# Substitutions in a minibinder against a DUF2384 domain-containing protein

A tyrosine near the N terminus of the target, a DUF2384 domain-containing protein from Bacteroidota, stood out in a largely helical site, where it met two helices of a 75-residue minibinder. All structures and binding effects described here were computed, and none was measured.

Target sequence: MLYLIQTSREGLDYEIFRKIALQNHFSMNDWSGLLHISERTLQRYRKEKRKFNQAQSERILEIVLLMNHGLEVFGGADKFNSWLISENLALGRIKPKQLLDSSFGIGIIKDELTRIEHGILA

Starting binder: SDLIIRFLDQSNRATKELYAAAKRKGFTLTQVSRAKRDPARLEREGHSAESAEEFERAVRRYVRRADRAYRTLAR

Predicted starting complex, target first:
Amino acid sequence: MLYLIQTSREGLDYEIFRKIALQNHFSMNDWSGLLHISERTLQRYRKEKRKFNQAQSERILEIVLLMNHGLEVFGGADKFNSWLISENLALGRIKPKQLLDSSFGIGIIKDELTRIEHGILA
Amino acid sequence: SDLIIRFLDQSNRATKELYAAAKRKGFTLTQVSRAKRDPARLEREGHSAESAEEFERAVRRYVRRADRAYRTLAR
Repeated sequence: MLYLIQTSREGLDYEIFRKIALQNHFSMNDWSGLLHISERTLQRYRKEKRKFNQAQSERILEIVLLMNHGLEVFGGADKFNSWLISENLALGRIKPKQLLDSSFGIGIIKDELTRIEHGILA
Repeated sequence: SDLIIRFLDQSNRATKELYAAAKRKGFTLTQVSRAKRDPARLEREGHSAESAEEFERAVRRYVRRADRAYRTLAR
């Protein structure tokens, strides 16, 4: 846990972000929405090899931990992505992926993953 | 550093192997989740001792590998 805090304070290198992005189903457009920056700004970070600021880095790391939790619950990244993009009755018939641009939305997804994991709604 | 990537790779492999074992024995996602918390639960629920023991070994291996993955982030 301290590693993640220190890493977020220092800022993630774009190259680490790129490797993270390669391991999930999110497009650059998806990531730009998740980080609240334009695709143009994200491309500039790539070209300039910039570090993400602390808030951006914390969001990236939040998503990493959430991706890992979903992968563990569903048994694979593909299965978790299928859940993220499917309309979800427990969430009022929205796609869980639509909640990822908000810390409150991420919290809702964490709670739903915990309920699925413990068999309450499955 | 690449510790985050190593964590994701280790976690993905451990999870894939557990769920492959669960699929071979016909266990649902709910049963896998419960077994992670209480590996002997499936035998108490009336599954054959052989199937439960084999899956229990897979669950214990998963727990060990998942713990190793999280320790990567602790360095």

Each variant was made from the parent, the best design up to that point. Target residues are labelled as such; all others belong to the binder.

## D2P

The D2P variant's predicted affinity for the target was far lower than the parent's. D2, in the loop before helix 1, had formed a salt bridge with target K19, and the variant could not be placed reliably. Proline removed the charge and restricted the backbone, and either change may have contributed.

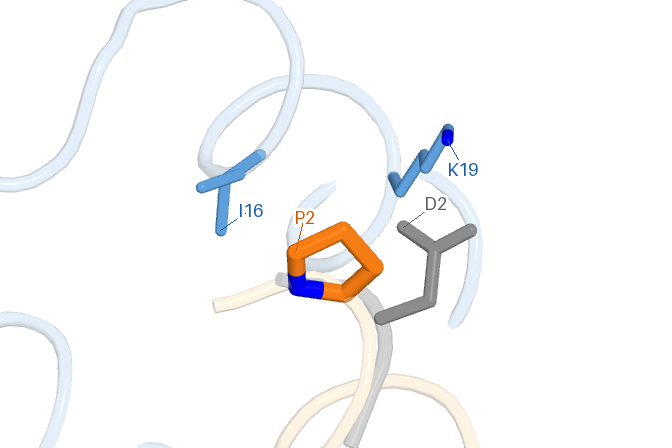
D2P beside target I16 and K19, with the old side chain gray, the new one orange and target residues blue. Each close-up shows one of several predicted models, with close polar atoms joined by dashes; the description keeps to bonds found in a majority of the models.

## I4E

With I4E, the binder was predicted to bind far worse. I4, on helix 1, had nestled among target Y3, I20, L61 and V64. No dependable binding mode emerged with glutamate, probably because burying a charge among these hydrophobic side chains is costly.

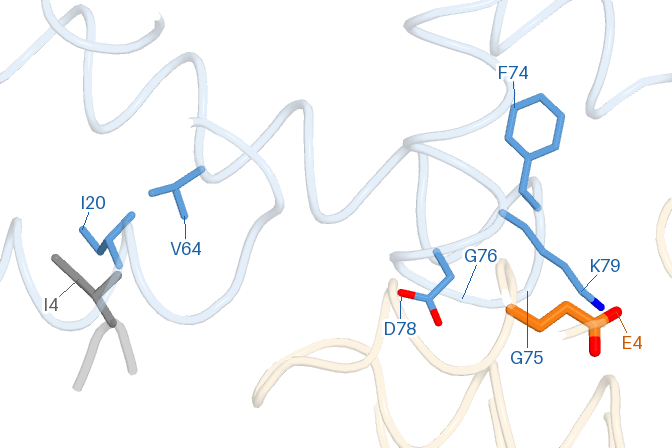
I4E laid onto the earlier design's pose, with target residues including I20, V64 and F74.

## R75Q

For R75Q, the computed strength of binding stayed about the same, and the parent was kept. Arginine and glutamine both only grazed target Y3 from the C-terminal loop, so there was apparently little to gain or lose.

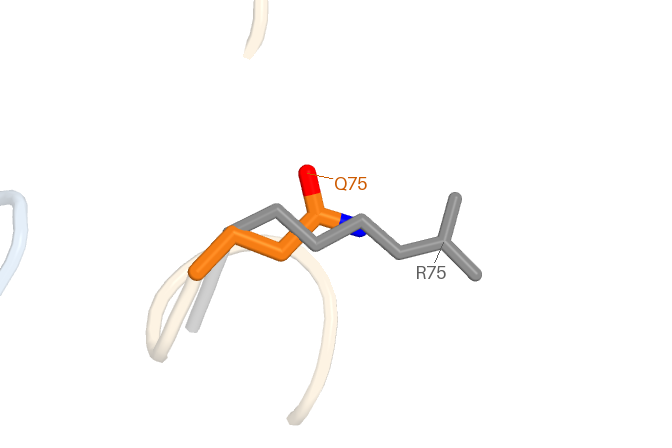
R75Q, with no target residue near enough to be drawn.

## S11F

The S11F form performed worse than the parent in the predictions. S11, on helix 1, had hydrogen-bonded to target N68. Phenylalanine lacks the hydroxyl and needs much more room, which may explain why this variant had no well-defined placement.

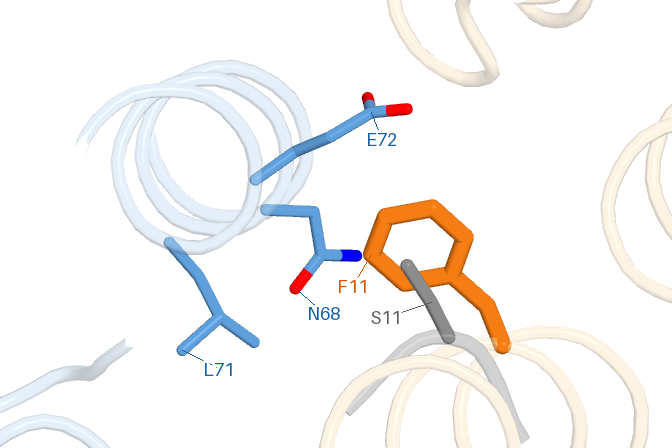
S11F with target N68, L71 and E72.

## Y19N/T30Y

Introducing Y19N/T30Y sharply decreased predicted affinity and left the complex uncertain. Y19, on helix 1, had hydrogen-bonded to the backbone of target E72 and V73 and rested against target G75, whereas T30, on helix 2, had only brushed target G119. Asparagine's shorter reach seemed the likelier cause, although the substitutions were not separated.

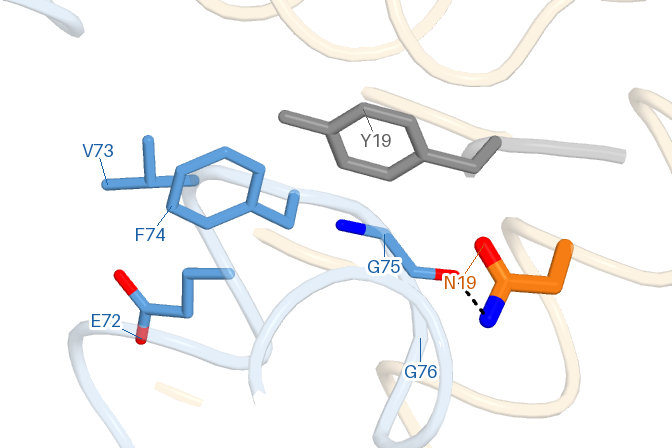
Y19N with the target stretch from E72 to G76.

## I5L

The I5L variant's modelled affinity was higher, and it became the parent. On helix 1, I5 had lain against target K19 and I20; of these, leucine kept K19. F7 gained contact with target L65, I4 exchanged its packing against target Y3 for a backbone hydrogen bond, and D9 lost its hydrogen bond to target Q23.

Leucine suits a helix better than β-branched isoleucine and may have let this one settle more favorably, but the mixed contact changes gave no single explanation.

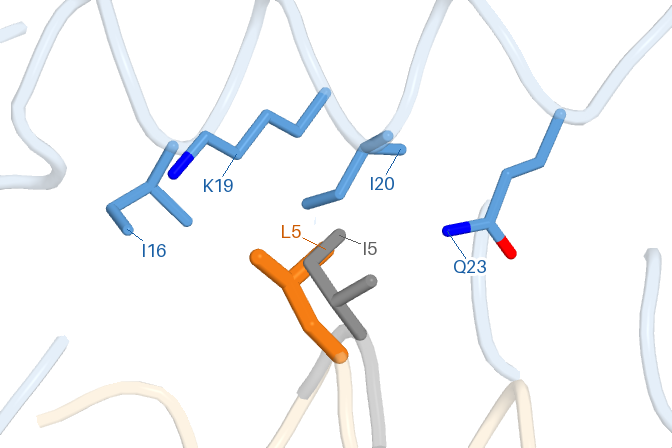
I5L with target I16, K19, I20 and Q23.

## L8Q

Once L8Q was made, the binder was expected to bind much more weakly. L8, on helix 1, had fitted against target Q23, V64 and N68, and the variant found no convincing arrangement. Despite the two polar neighbors, the position seemed to need a nonpolar side chain to cover the valine.

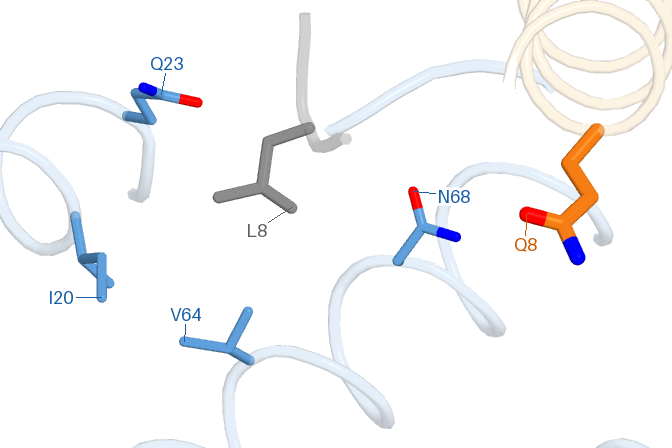
L8Q laid onto the earlier design's pose, with target I20, Q23, V64 and N68.

## S33R/A66M

For S33R/A66M, predicted binding strength grew greatly, and both substitutions joined I5L in the parent. S33, on helix 2, had scarcely reached target E117 and L121. Arginine lay against target V73, I116 and E117 and hydrogen-bonded to that valine's backbone. On helix 3, A66 had made no consistent contact, while methionine reached target E72.

Elsewhere, A74 gained a backbone-to-backbone hydrogen bond with target M1, and F7 lost contact with target L65. Both longer side chains plausibly filled empty space at the interface, but neither was tried alone.

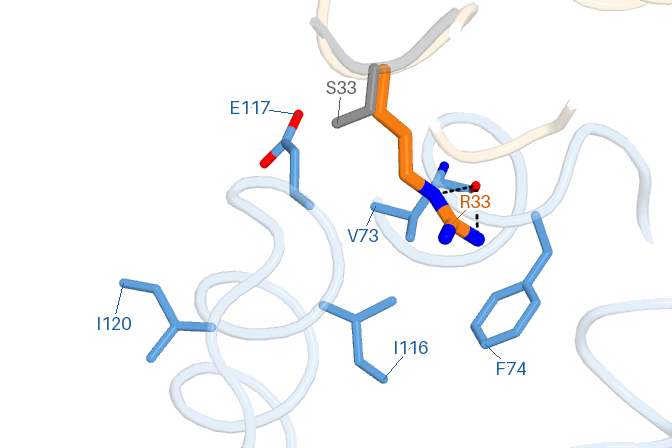
S33R with target V73, F74, I116, E117 and I120.

## S1M/N12M

The S1M/N12M form performed on a par with the parent in the predictions and was set aside. In the N-terminal loop, serine had grazed target Y3, and methionine added only a glancing contact with target I16. On helix 1, M12 packed against target L71, where N12 had merely skimmed target Q23 and L71. These contacts may have been too peripheral to matter.

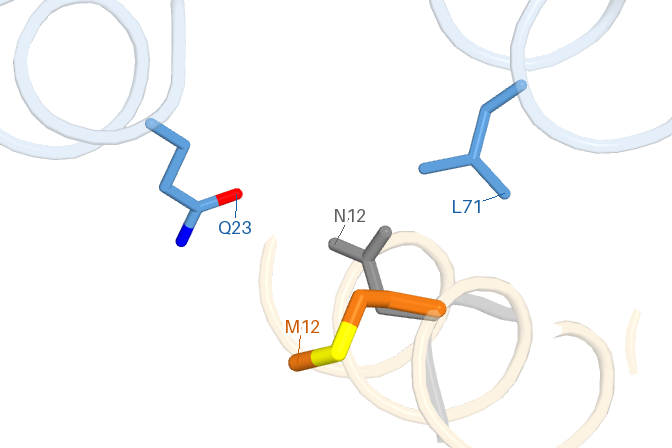
N12M with target Q23 and L71.

## Y19D

Introducing Y19D greatly decreased computed affinity. The tyrosine had covered target F74 and G75 while hydrogen-bonding to the backbone of target E72 and V73; with aspartate, no reliable complex formed. Like asparagine in the earlier pair, aspartate lacks the ring and its reach, and its charge may also have been unwelcome near target E72.

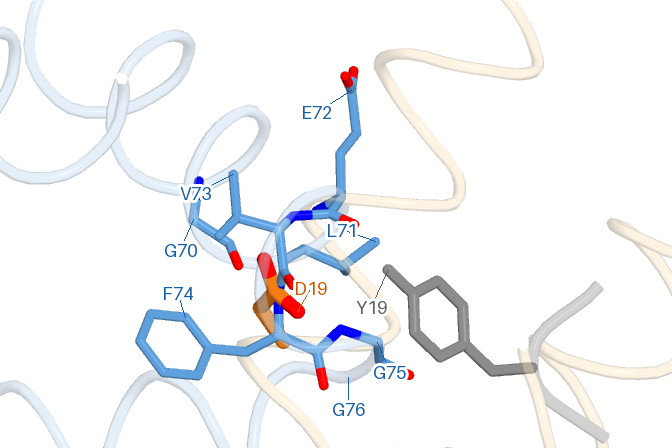
Y19D laid onto the earlier design's pose, with target G70 through G76.

## R33K/Y70H

The R33K/Y70H variant's predicted affinity was lower than the parent's. Lysine stayed against target I116 and E117 but lost target V73, hydrogen-bonding to the backbone of target I116 instead. Y70, on helix 3, had hydrogen-bonded to target N68 and E72 and leaned on the latter, which the shorter histidine hardly reached. F7 regained contact with target L65. The lost tyrosine contacts seemed the likelier cost, though Y70H was not isolated.

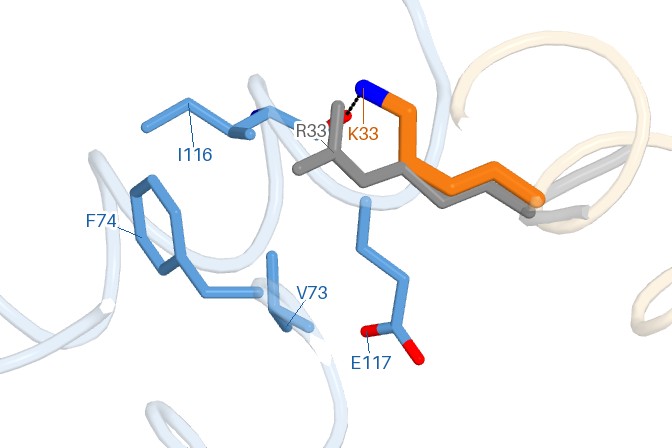
R33K with target V73, F74, I116 and E117.

## R37D

With R37D, the binder was predicted to bind about equally well, and the parent stood. R37, on helix 2, had hydrogen-bonded to the backbone of target E117 and rested on target H118. Aspartate hydrogen-bonded to that histidine instead, which may have compensated.

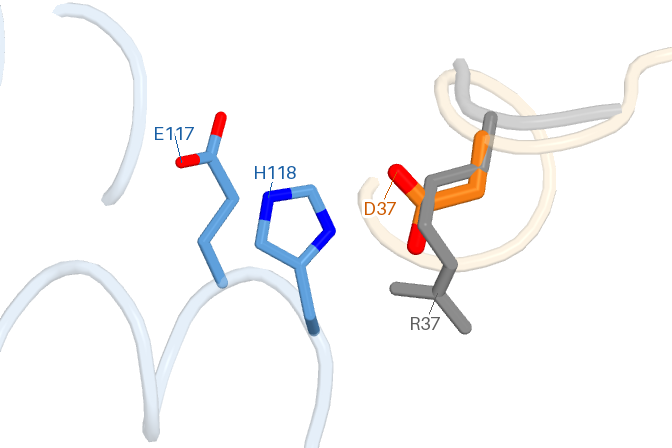
R37D with target E117 and H118.

## I4V

For I4V, the modelled strength of binding shrank. In this parent, I4 packed against target L61 and V64 and made a backbone hydrogen bond to target Y3; valine simply packed against target Y3, I20 and L61. S1 replaced L5 against target I16, and the backbone hydrogen bonds from L3 to target Y3 and from A74 to target M1 disappeared. Losing one methylene apparently shifted how the binder sat.

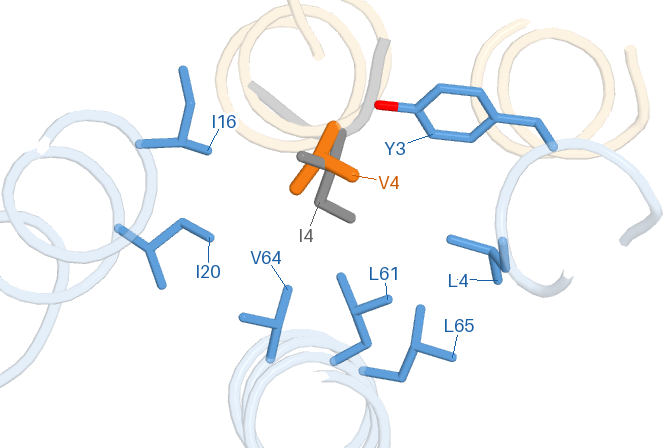
I4V with target residues including Y3, I20, L61 and V64.

## S11N/L73I

The S11N/L73I form was predicted to perform far worse than the parent and could not be positioned with confidence. S11 had hydrogen-bonded to target N68, and L73, on helix 3, had lain against target Y3. Together with S11F, this suggested little room at position 11, but β-branching at position 73 could also have been responsible.

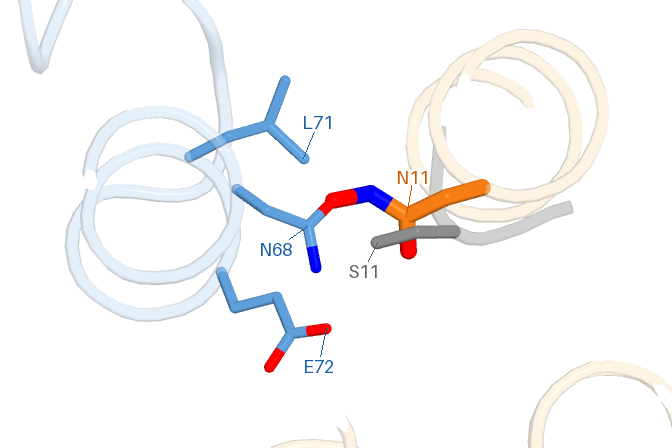
S11N with target N68, L71 and E72.

## Y62M/A74S

Introducing Y62M/A74S, both on helix 3, steeply decreased predicted affinity. Methionine lost Y62's faint contact with target E72. Serine still hydrogen-bonded to the backbone of target M1, but alanine's backbone-to-backbone pairing was gone.

L3 and I4 lost their backbone hydrogen bonds to target Y3, and L5 left target I16, while I4 and L5 gained target I20 and L8 gained target M67. As with I4V, disturbed bonding at the target's N terminus may have outweighed new packing, though neither substitution could be singled out.

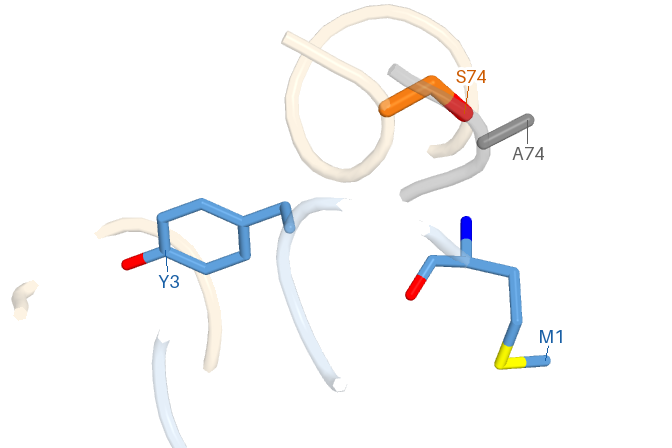
A74S with target M1 and Y3.

## R33L

The R33L variant's computed affinity was about the same as the parent's, and arginine was retained. Leucine gave up the hydrogen bond to the backbone of target V73 but still packed against target V73, I116 and E117, adding target L121. N12 also gained contact with target L71. Nonpolar contact apparently could stand in for the charge and hydrogen bond.

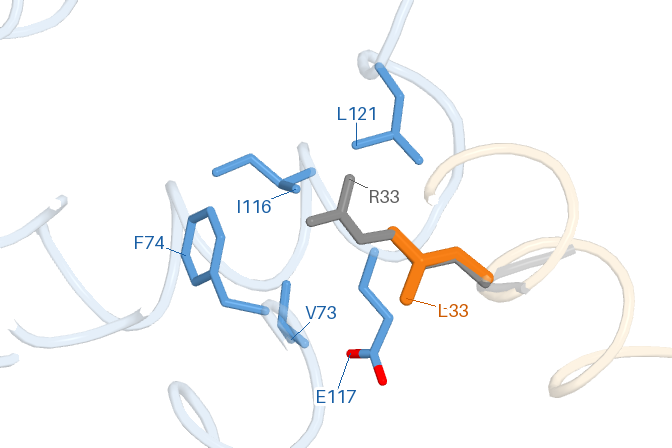
R33L with target V73, F74, I116, E117 and L121.

## R75Q

When R75Q was made in the current parent, the binder was again predicted to bind about equally well, and the substitution was not kept. Residue 75 now shared a backbone-to-backbone hydrogen bond with target Y3, which either amino acid could supply.

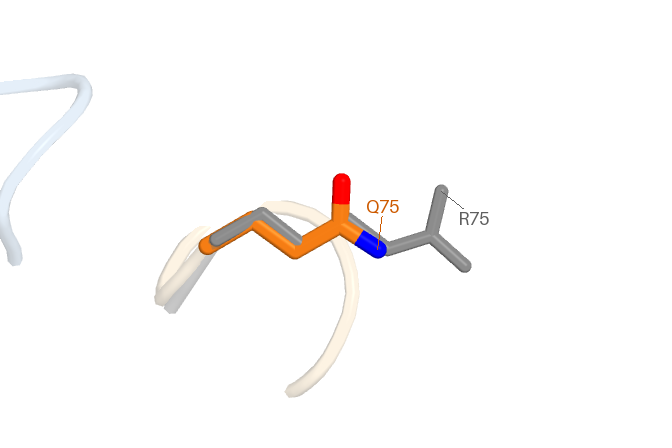
R75Q in close-up, without any target residue in drawing range.

## The resulting design and the target's preferences

The best design was I5L/S33R/A66M, predicted to bind far better than the start.

Final binder: SDLILRFLDQSNRATKELYAAAKRKGFTLTQVRRAKRDPARLEREGHSAESAEEFERAVRRYVRRMDRAYRTLAR

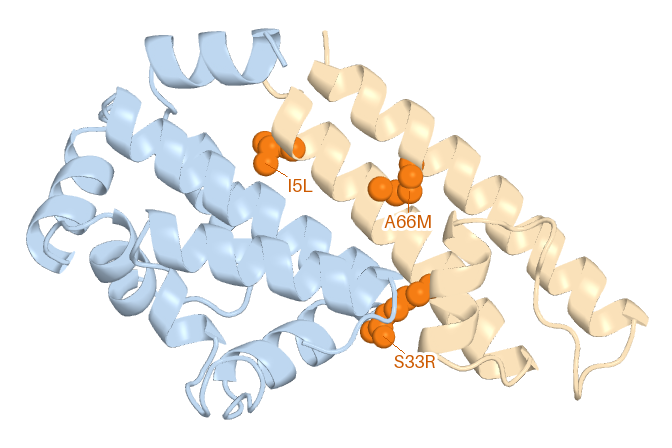
The whole final complex, with the target pale blue, the binder pale orange and side chains that differ from the start as orange spheres.

On helix 1, the predictions favored a hydrophobic face: isoleucine at position 4 against target L61 and V64, leucine at 5 against target I16 and K19, and leucine at 8 over target V64. They also favored a small serine at 11 for target N68, and tyrosine at 19 to reach the backbone of target E72 and V73.

On the other helices, they favored arginine or leucine at 33, against target V73, I116 and E117, in combination with methionine at 66 against target E72. Y70, L73 and A74 seemed worth preserving, though each was changed only in a pair, and so did the backbone hydrogen bonds to target M1 and Y3. Positions 1, 12, 37 and 75 tolerated the substitutions tried.

The predictions argued against proline at 2, a charged or smaller residue at 4, a polar one at 8, added bulk at 11 and a short polar side chain at 19.